Mutations in a minibinder against N-acetylglutamate synthase

The binder covered a set of strands and adjoining loops on N-acetylglutamate synthase from Micromonosporaceae, a surface of aliphatic and aromatic side chains interspersed with charged ones. The target sequence may represent one domain of the enzyme. All structures and binding outcomes described here were computed, and none was checked by experiment.

Target sequence: MPDISYHGRVFVPVVVAPAVQSTEETPRGRFSQQGDLVRGEYSGGWLRGGSMVGVCDRDGTVEGVYCLAFGNGDMVAGRCRYEPTVLADGRLRIAEHWERFDGSAGVSYIEEVTDDAGATAPSRRGEEH

Starting binder, 87 residues: VYRRIDDEDRRILEEIVGPEPFEVREFDGEEDILMLVVKMRDDDGRLVVVGNIYFYRSALRDPASREEIRREVRESLREWRRWRRRR

Here is the predicted structure of the unmutated complex.
Amino acid sequence: MPDISYHGRVFVPVVVAPAVQSTEETPRGRFSQQGDLVRGEYSGGWLRGGSMVGVCDRDGTVEGVYCLAFGNGDMVAGRCRYEPTVLADGRLRIAEHWERFDGSAGVSYIEEVTDDAGATAPSRRGEEH
Amino acid sequence: VYRRIDDEDRRILEEIVGPEPFEVREFDGEEDILMLVVKMRDDDGRLVVVGNIYFYRSALRDPASREEIRREVRESLREWRRWRRRR
Repeated sequence: MPDISYHGRVFVPVVVAPAVQSTEETPRGRFSQQGDLVRGEYSGGWLRGGSMVGVCDRDGTVEGVYCLAFGNGDMVAGRCRYEPTVLADGRLRIAEHWERFDGSAGVSYIEEVTDDAGATAPSRRGEEH
Repeated sequence: VYRRIDDEDRRILEEIVGPEPFEVREFDGEEDILMLVVKMRDDDGRLVVVGNIYFYRSALRDPASREEIRREVRESLREWRRWRRRR
């Protein structure tokens, strides 16, 4: 039985930013899980859409396949492996190892968000006394 | 809208990536977010993509962010070598 469930989690791409940076729209991946079957749906930002399906092992590693349609009309598909890290607050950060069917391969990172985008981020600046 | 990186941005990225070839790409509708596409030559001399690192343009002027990009580049290269060996 895996300690990690992807069910109900939402991820965004990891984007390197300085401490003060206004947010911009990025894709969001919304995941569901039934048993060891993991499904993800992607939309927003630079993506028109996308999906993944994979099988999760006991460590939370997912082996799967994905497809993406980009806003510029490009489409890609391939195999993927998700390797999760549990952050101190319980959110997941995922190393996405992807290999497109054309043979190209790489690593990208996505990280879980816990709330609707933009709804909570700017209000915390007033926390100083 | 297509925008080119300036000469200083390119110099910073060249320092971060080192000898490995790279491209920088923009996204439709995303003026401030760029993608660093890191490449390597395979055994046949063909360039292959090994990682995509997303970053805000402003990150190139922030030393801590530059170090984070450098770390992400190293990790992508390491993970690609590990993944390739399993093929």

Each trial mutated the incumbent, the best design up to that point, and was compared with it. Residues belong to the binder unless marked as the target's.

Trial 1. The E30W, E31Q and Y56M variant's affinity was estimated to be lower than the incumbent's. Loop residues E30 and E31 had lain near target E24. Y56, in the third strand, had rested against target V15, A17 and Q21 while pairing its backbone with target V16. The variant could not be placed reliably, so its contacts were unknown. Loss of the broad aromatic ring was one possible cause.

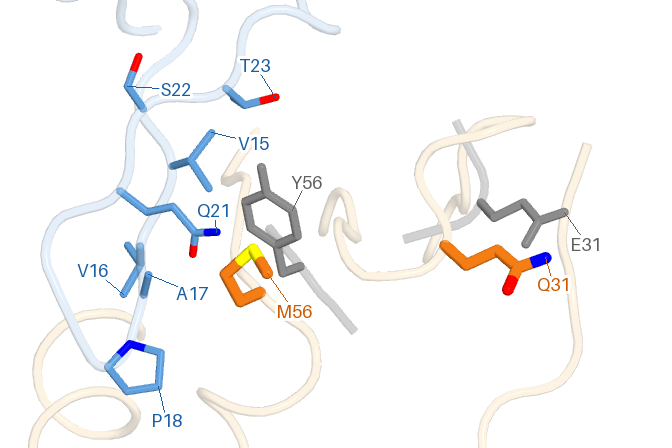
Y56M and E31Q near target V15, A17 and Q21, with old side chains in gray, new ones in orange and target residues in blue. Dashes in these pictures mark polar contacts in a single prediction; a bond that most other predictions lack is treated as absent in the text.

Trial 2. With E72P and E75R, both in the third helix, the binder was predicted to bind far less tightly. E72 had formed a salt bridge with target R93, and E75 had grazed target Y109. No dependable binding mode emerged. Proline lacks the amide hydrogen needed within a helix and may have distorted this one, although its effect was not separated from that of E75R.

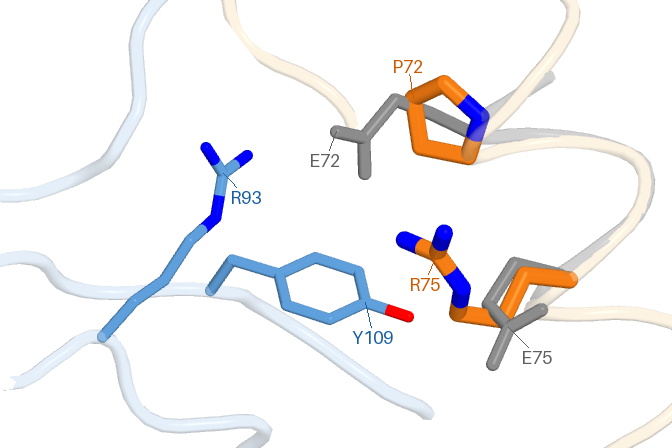
E72P and E75R near target R93 and Y109, with the variant superposed on the earlier design's pose.

Trial 3. For E30R, predicted binding improved, and the variant became the incumbent. The loop glutamate had sat close to the like charge of target E24, whereas arginine lightly touched target E25 and W46. F55 gained contact with target V16, while V50, Y54 and S58 each lost an interaction. Relief of repulsion beside an acidic target loop was the likeliest explanation, a benefit that the other changes in trial 1 could have masked.

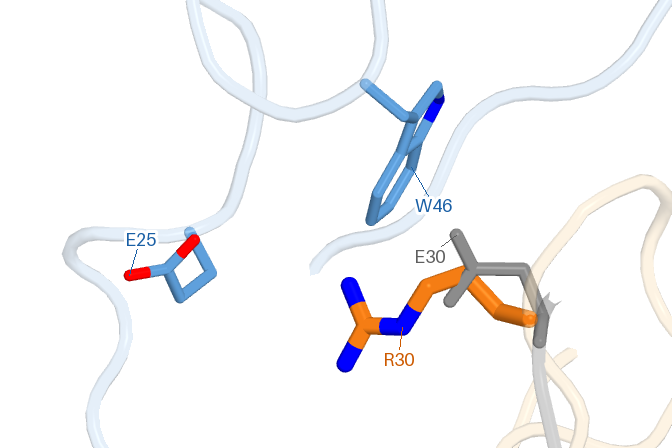
E30R beside target E25 and W46, with the old binder superposed on the new pose.

Trial 4. The affinity of the Y56L and E68P variant was estimated to be far below the incumbent's. Both Y56 and E68, in the third helix, had engaged the target loop around V16, and the variant's position on the target was uncertain. It combined another loss of the tyrosine ring with another helical proline, and either could have been responsible.

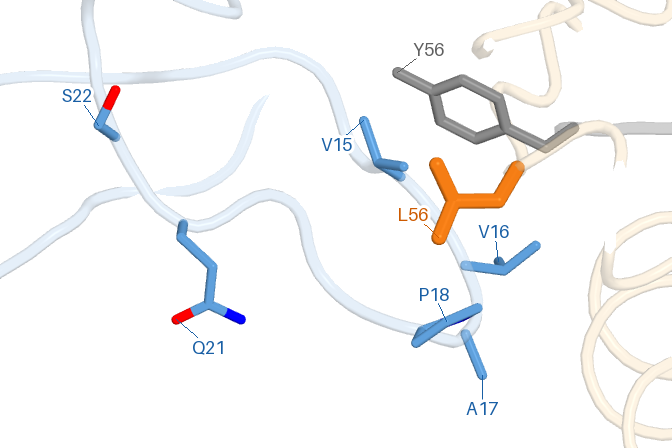
Y56L beside the target segment from V15 to P18, with Q21 and S22.

Trial 5. With S58K and S76G, the binder was expected to hold the target much more weakly. S58, in the second helix, had only brushed target P18, but S76, in the third, had hydrogen-bonded to target Y109. The modelled complex was too uncertain to interpret. Glycine removes the hydroxyl and tends to destabilize helices, while the long lysine may have fitted poorly near the target loop.

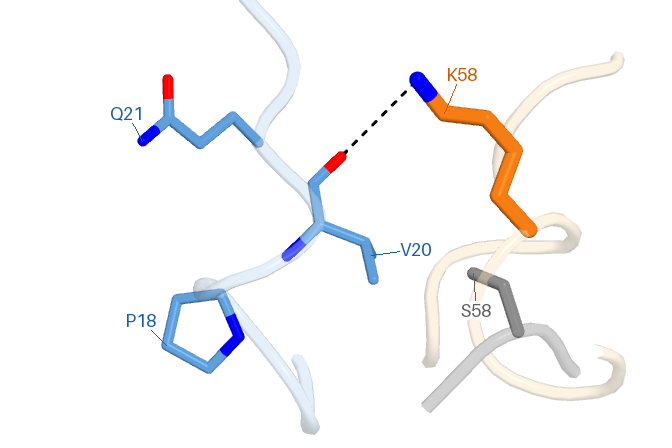
S58K near target P18, V20 and Q21.

Trial 6. When it came to F55W and R87W, predicted binding became much worse. F55, in the third strand, had lain against target V16, and the terminal R87 had formed a salt bridge with target E63 while close to target R81. No trustworthy pose was obtained. The larger indole may have crowded the strand, but the salt-bridging arginine was removed at the same time.

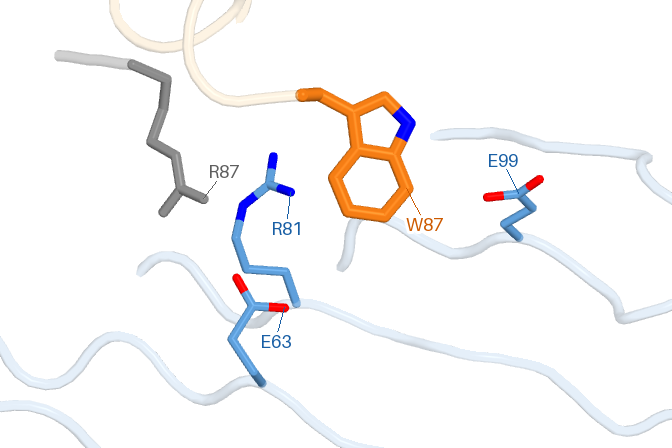
R87W near target E63, R81 and E99, with the variant superposed on the earlier design's pose.

Trial 7. The F27E, S58E and S76V variant was estimated to have far lower affinity than the incumbent. Loop residue F27 had contacted target W46 and E128; glutamate kept the first contact and added a hydrogen bond to it. Position 58 still only grazed target P18, and V76 leaned against target Y109 without serine's hydrogen bond. That lost bond, or added negative charge near an acidic region, may have outweighed several contacts gained elsewhere.

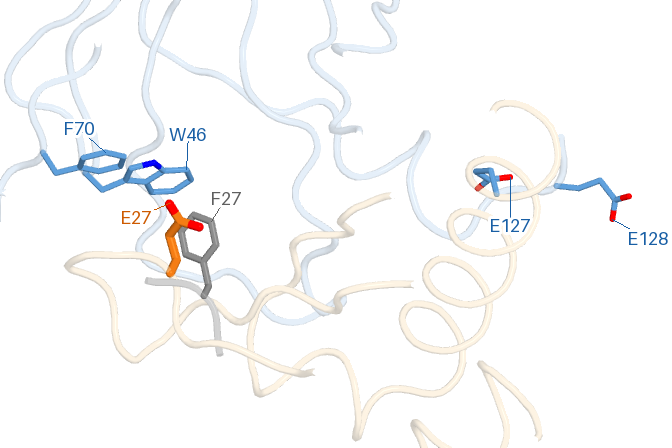
F27E among target W46, F70, E127 and E128.

Trial 8. With F27V, E72L and E79L, the binder was predicted to bind more tightly, and all three mutations were carried forward. V27 retained contact with target W46. In the third helix, L72 exchanged the salt bridge to target R93 for contact with target Y109, and L79 settled against target H97 where glutamate had only skimmed target T85. E68 took over the pairing with target R93. A more nonpolar helix face plausibly suited these rings, though no mutation was tested alone.

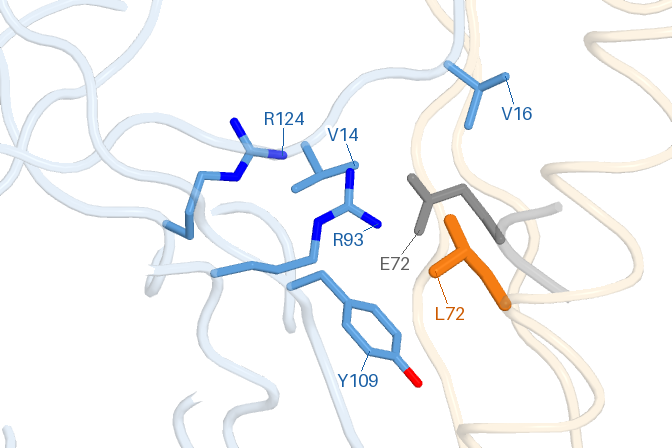
E72L among target V14, V16, R93 and Y109.

Trial 9. For N52E and I69L, computed binding improved, giving a new incumbent. Position 52, in the third strand, kept its backbone pairing with target V107, and the longer glutamate also reached target W98. In the third helix, leucine contacted target V16 as isoleucine had. The added contact with the indole may have helped, as may leucine's greater preference for helices.

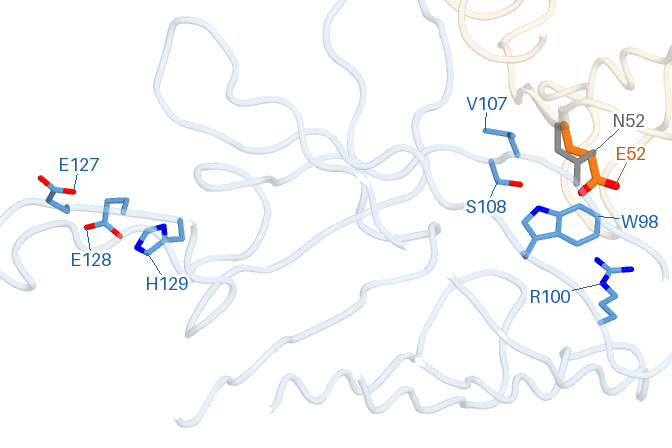
N52E near target W98, R100 and V107.

Trial 10. The F55L and R87K variant's estimated affinity was close to the incumbent's, and it was not retained. Leucine, like phenylalanine in the incumbent, made only glancing contact with target V15 and V16. Neither basic residue at position 87 engaged the target consistently. Although S58 and L69 lost their contacts with target P18 and V16, respectively, the ring at position 55 seemed dispensable.

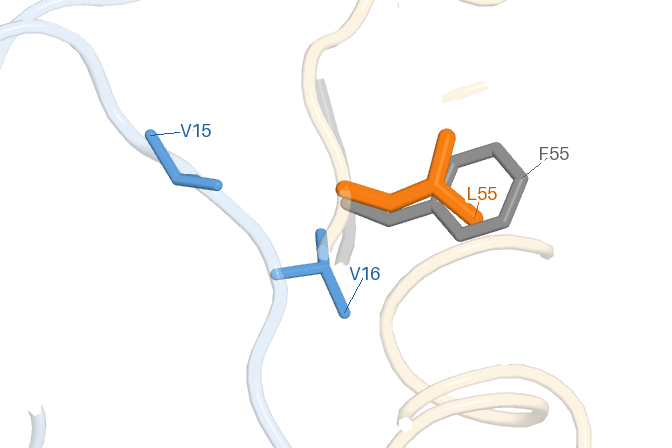
F55L beside target V15 and V16.

Trial 11. With R41Y, V50A and E67R, the modelled binder bound less tightly. Positions 41, in the second strand, and 67, in the third helix, had no persistent target contact before or after. A50 preserved the backbone pairing with target V107, yet Y54, S58 and S65 lost interactions with target P13, P18 and A17, respectively. Alanine favors strands less than valine does, so an indirect loosening was possible, but the contacts did not identify a cause.

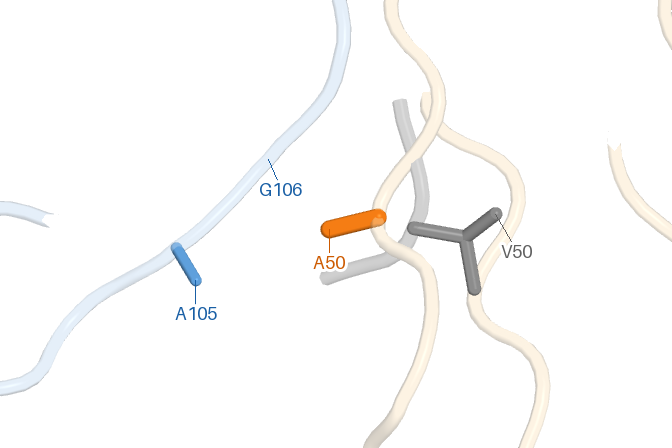
V50A beside target A105 and G106.

Trial 12. As for E68F and R86L, predicted binding stayed about where it was, and the incumbent stood. Phenylalanine extended the contact at position 68 from target V16 to target V14 and R93 as well. Near the binder's terminus, leucine removed a like-charge approach to target R81 and scarcely touched it. The contacts did not explain why these apparently favorable changes brought no gain.

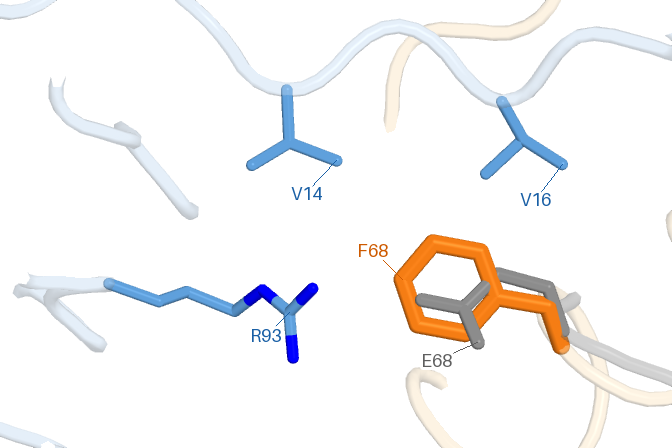
E68F against target V14, V16 and R93.

Trial 13. The affinity of the R30F and R87Y variant was estimated to be similar to that of the incumbent, which was kept. R30 had hydrogen-bonded to the backbone of target E25 and lain against target W46. Phenylalanine instead contacted target E25, G45 and W46, while I33 lost touch with target V15. Y87 only brushed target E99. This suggested that avoiding a negative charge at position 30 mattered more than supplying a positive one.

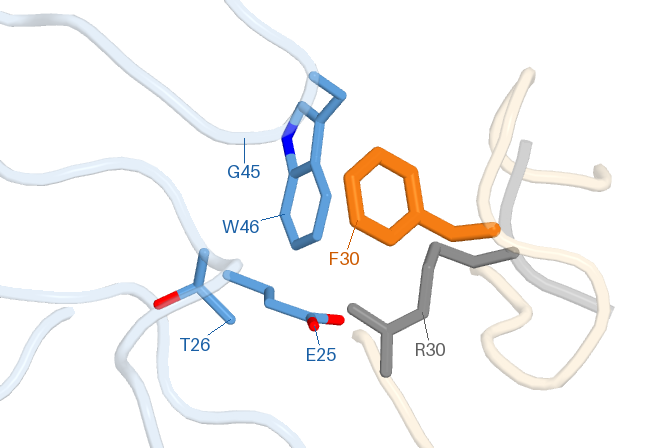
R30F beside target E25, T26, G45 and W46.

Trial 14. With I33R and A59G, the binder was predicted to bind about as tightly, and neither mutation was adopted. In the second strand, R33 kept isoleucine's contact with target V15, reached target W46 and hydrogen-bonded to the backbone of target E24 and E25. However, R30 lost contact with target W46, and G59, in the second helix, gave up alanine's contact with target V16. Gains and losses may have cancelled.

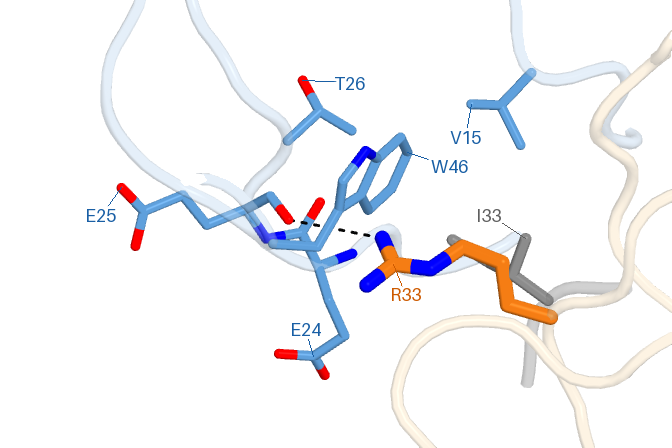
I33R near target V15, E24, E25 and W46.

Trial 15. For I33F alone, predicted binding worsened. Phenylalanine touched target W46 in addition to target V15, but R30 again lost its contact with that tryptophan. Larger residues at position 33 thus seemed to compete with R30 for the same surface, and phenylalanine, unlike arginine, offered no hydrogen bonds in return.

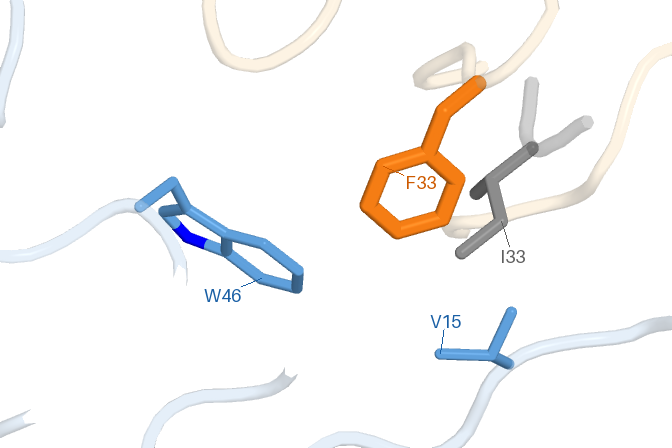
I33F beside target V15 and W46.

Trial 16. The D28I variant's affinity was estimated to be close to the incumbent's, and the aspartate was kept. This loop residue had lightly touched target W46 and N72, whereas isoleucine made firmer contact with target N72. Nonpolar bulk against this polar loop residue apparently added little.

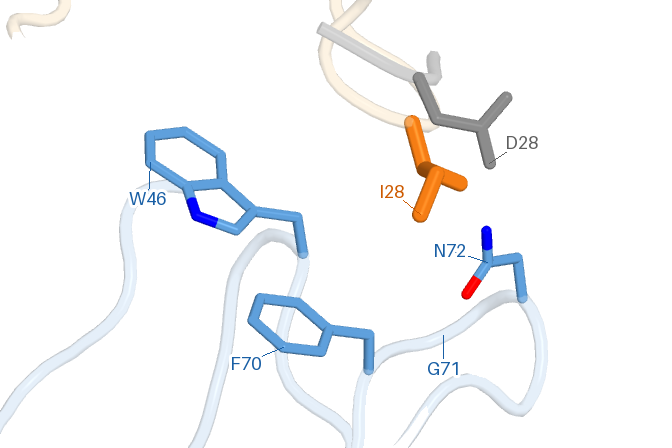
D28I near target W46, F70, G71 and N72.

Trial 17. With M40A and W83S, the binder was expected to bind more tightly, and the variant replaced the incumbent. Position 40, in the second strand, had no lasting target contact in either form. In the third helix, serine abandoned tryptophan's contact with target H97. L72 and L79 also lost interactions with target Y109 and V107, respectively, and R82 came near the like charge of target R81. The contacts did not account for the improvement; the smaller side chains may have eased the binder's fold or fit.

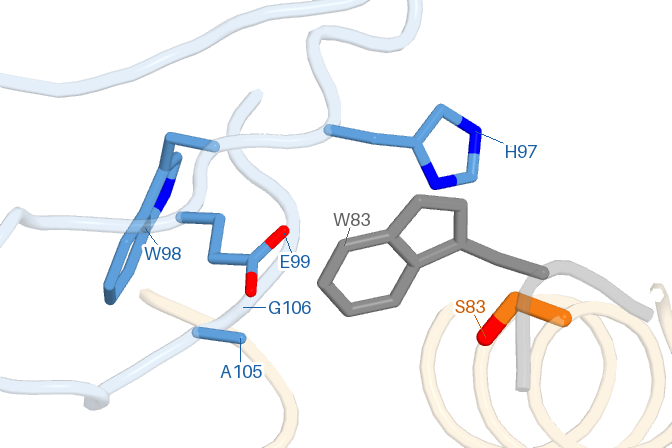
W83S near target H97, W98 and E99.

Trial 18. When it came to G51Y and F55Y, both in the third strand, predicted binding fell sharply. G51 had lain just within reach of target G106 and V107. Tyrosine there contacted target Y109, while Y55 remained marginal to target V15 and V16. The binder shifted, losing the backbone pairing of V50 with target V107 and the contacts of V49 with target W98 and I33 with target V15. A ring in place of glycine probably disturbed the strand pairing, although F55Y could have contributed.

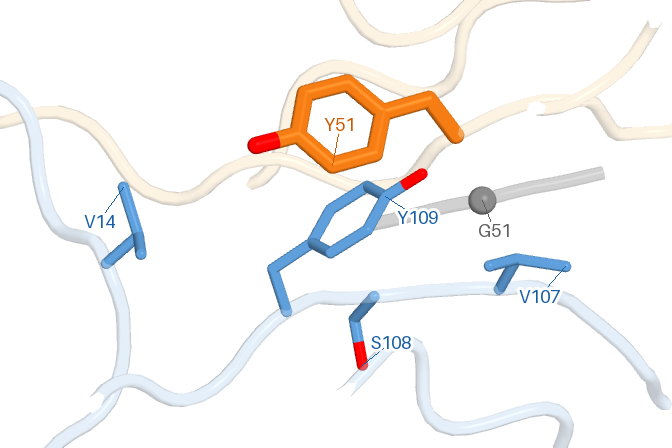
G51Y near target V14, V107, S108 and Y109.

Trial 19. The D28S and L72M variant was estimated to have lower affinity than the incumbent and was rejected. Serine reduced the contact with target N72 to a light touch. Methionine kept leucine's contact with target Y109 and added target V14. The weaker loop contact or the cost of ordering a flexible methionine might have explained the decline.

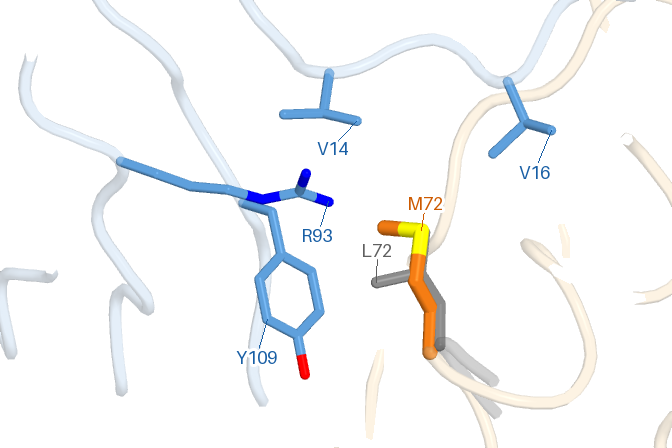
L72M among target V14, V16, R93 and Y109.

The best design overall was that of trial 17, which carried F27V, E30R, M40A, N52E, I69L, E72L, E79L and W83S. Its predicted binding was far better than that of the starting binder, and its interface was modelled with confidence.

Final binder: VYRRIDDEDRRILEEIVGPEPFEVREVDGREDILMLVVKARDDDGRLVVVGEIYFYRSALRDPASREELRRLVRESLRLWRRSRRRR

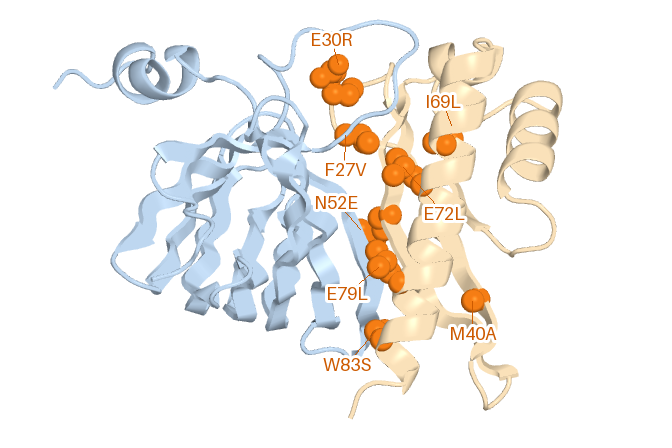
The final complex, with the target in pale blue, the binder in pale orange and side chains that differ from the start as orange spheres.

The predictions favored a binder anchored by its third strand, with V50 and E52 pairing through the backbone with target V107, and Y54 and Y56 with target V16. The two tyrosines covered target P13, V15, A17, Q21 and W46. V49 and E52 lay against target W98, and E52 formed a salt bridge with target R100 in the final model. Along the third helix, the favored pattern was leucine at 69, 72 and 79, facing target V16, Y109 and H97, with serine at 76 hydrogen-bonding to target Y109. Around target W46 and the acidic loop, the predictions favored valine at 27, isoleucine over phenylalanine at 33, and arginine or phenylalanine over glutamate at 30. Small residues at 40 and 83 were favored as a pair.

The predictions argued against proline in the third helix, replacement of Y56 or S76, charged residues at 58, a large residue at 51, and rings larger than phenylalanine at 55, although each was tested only alongside other mutations. Extra contacts at 28, 33 and 68 brought no predicted gain, so preserving the strand pairing and avoiding like charges at the acidic loop seemed more useful than adding bulk.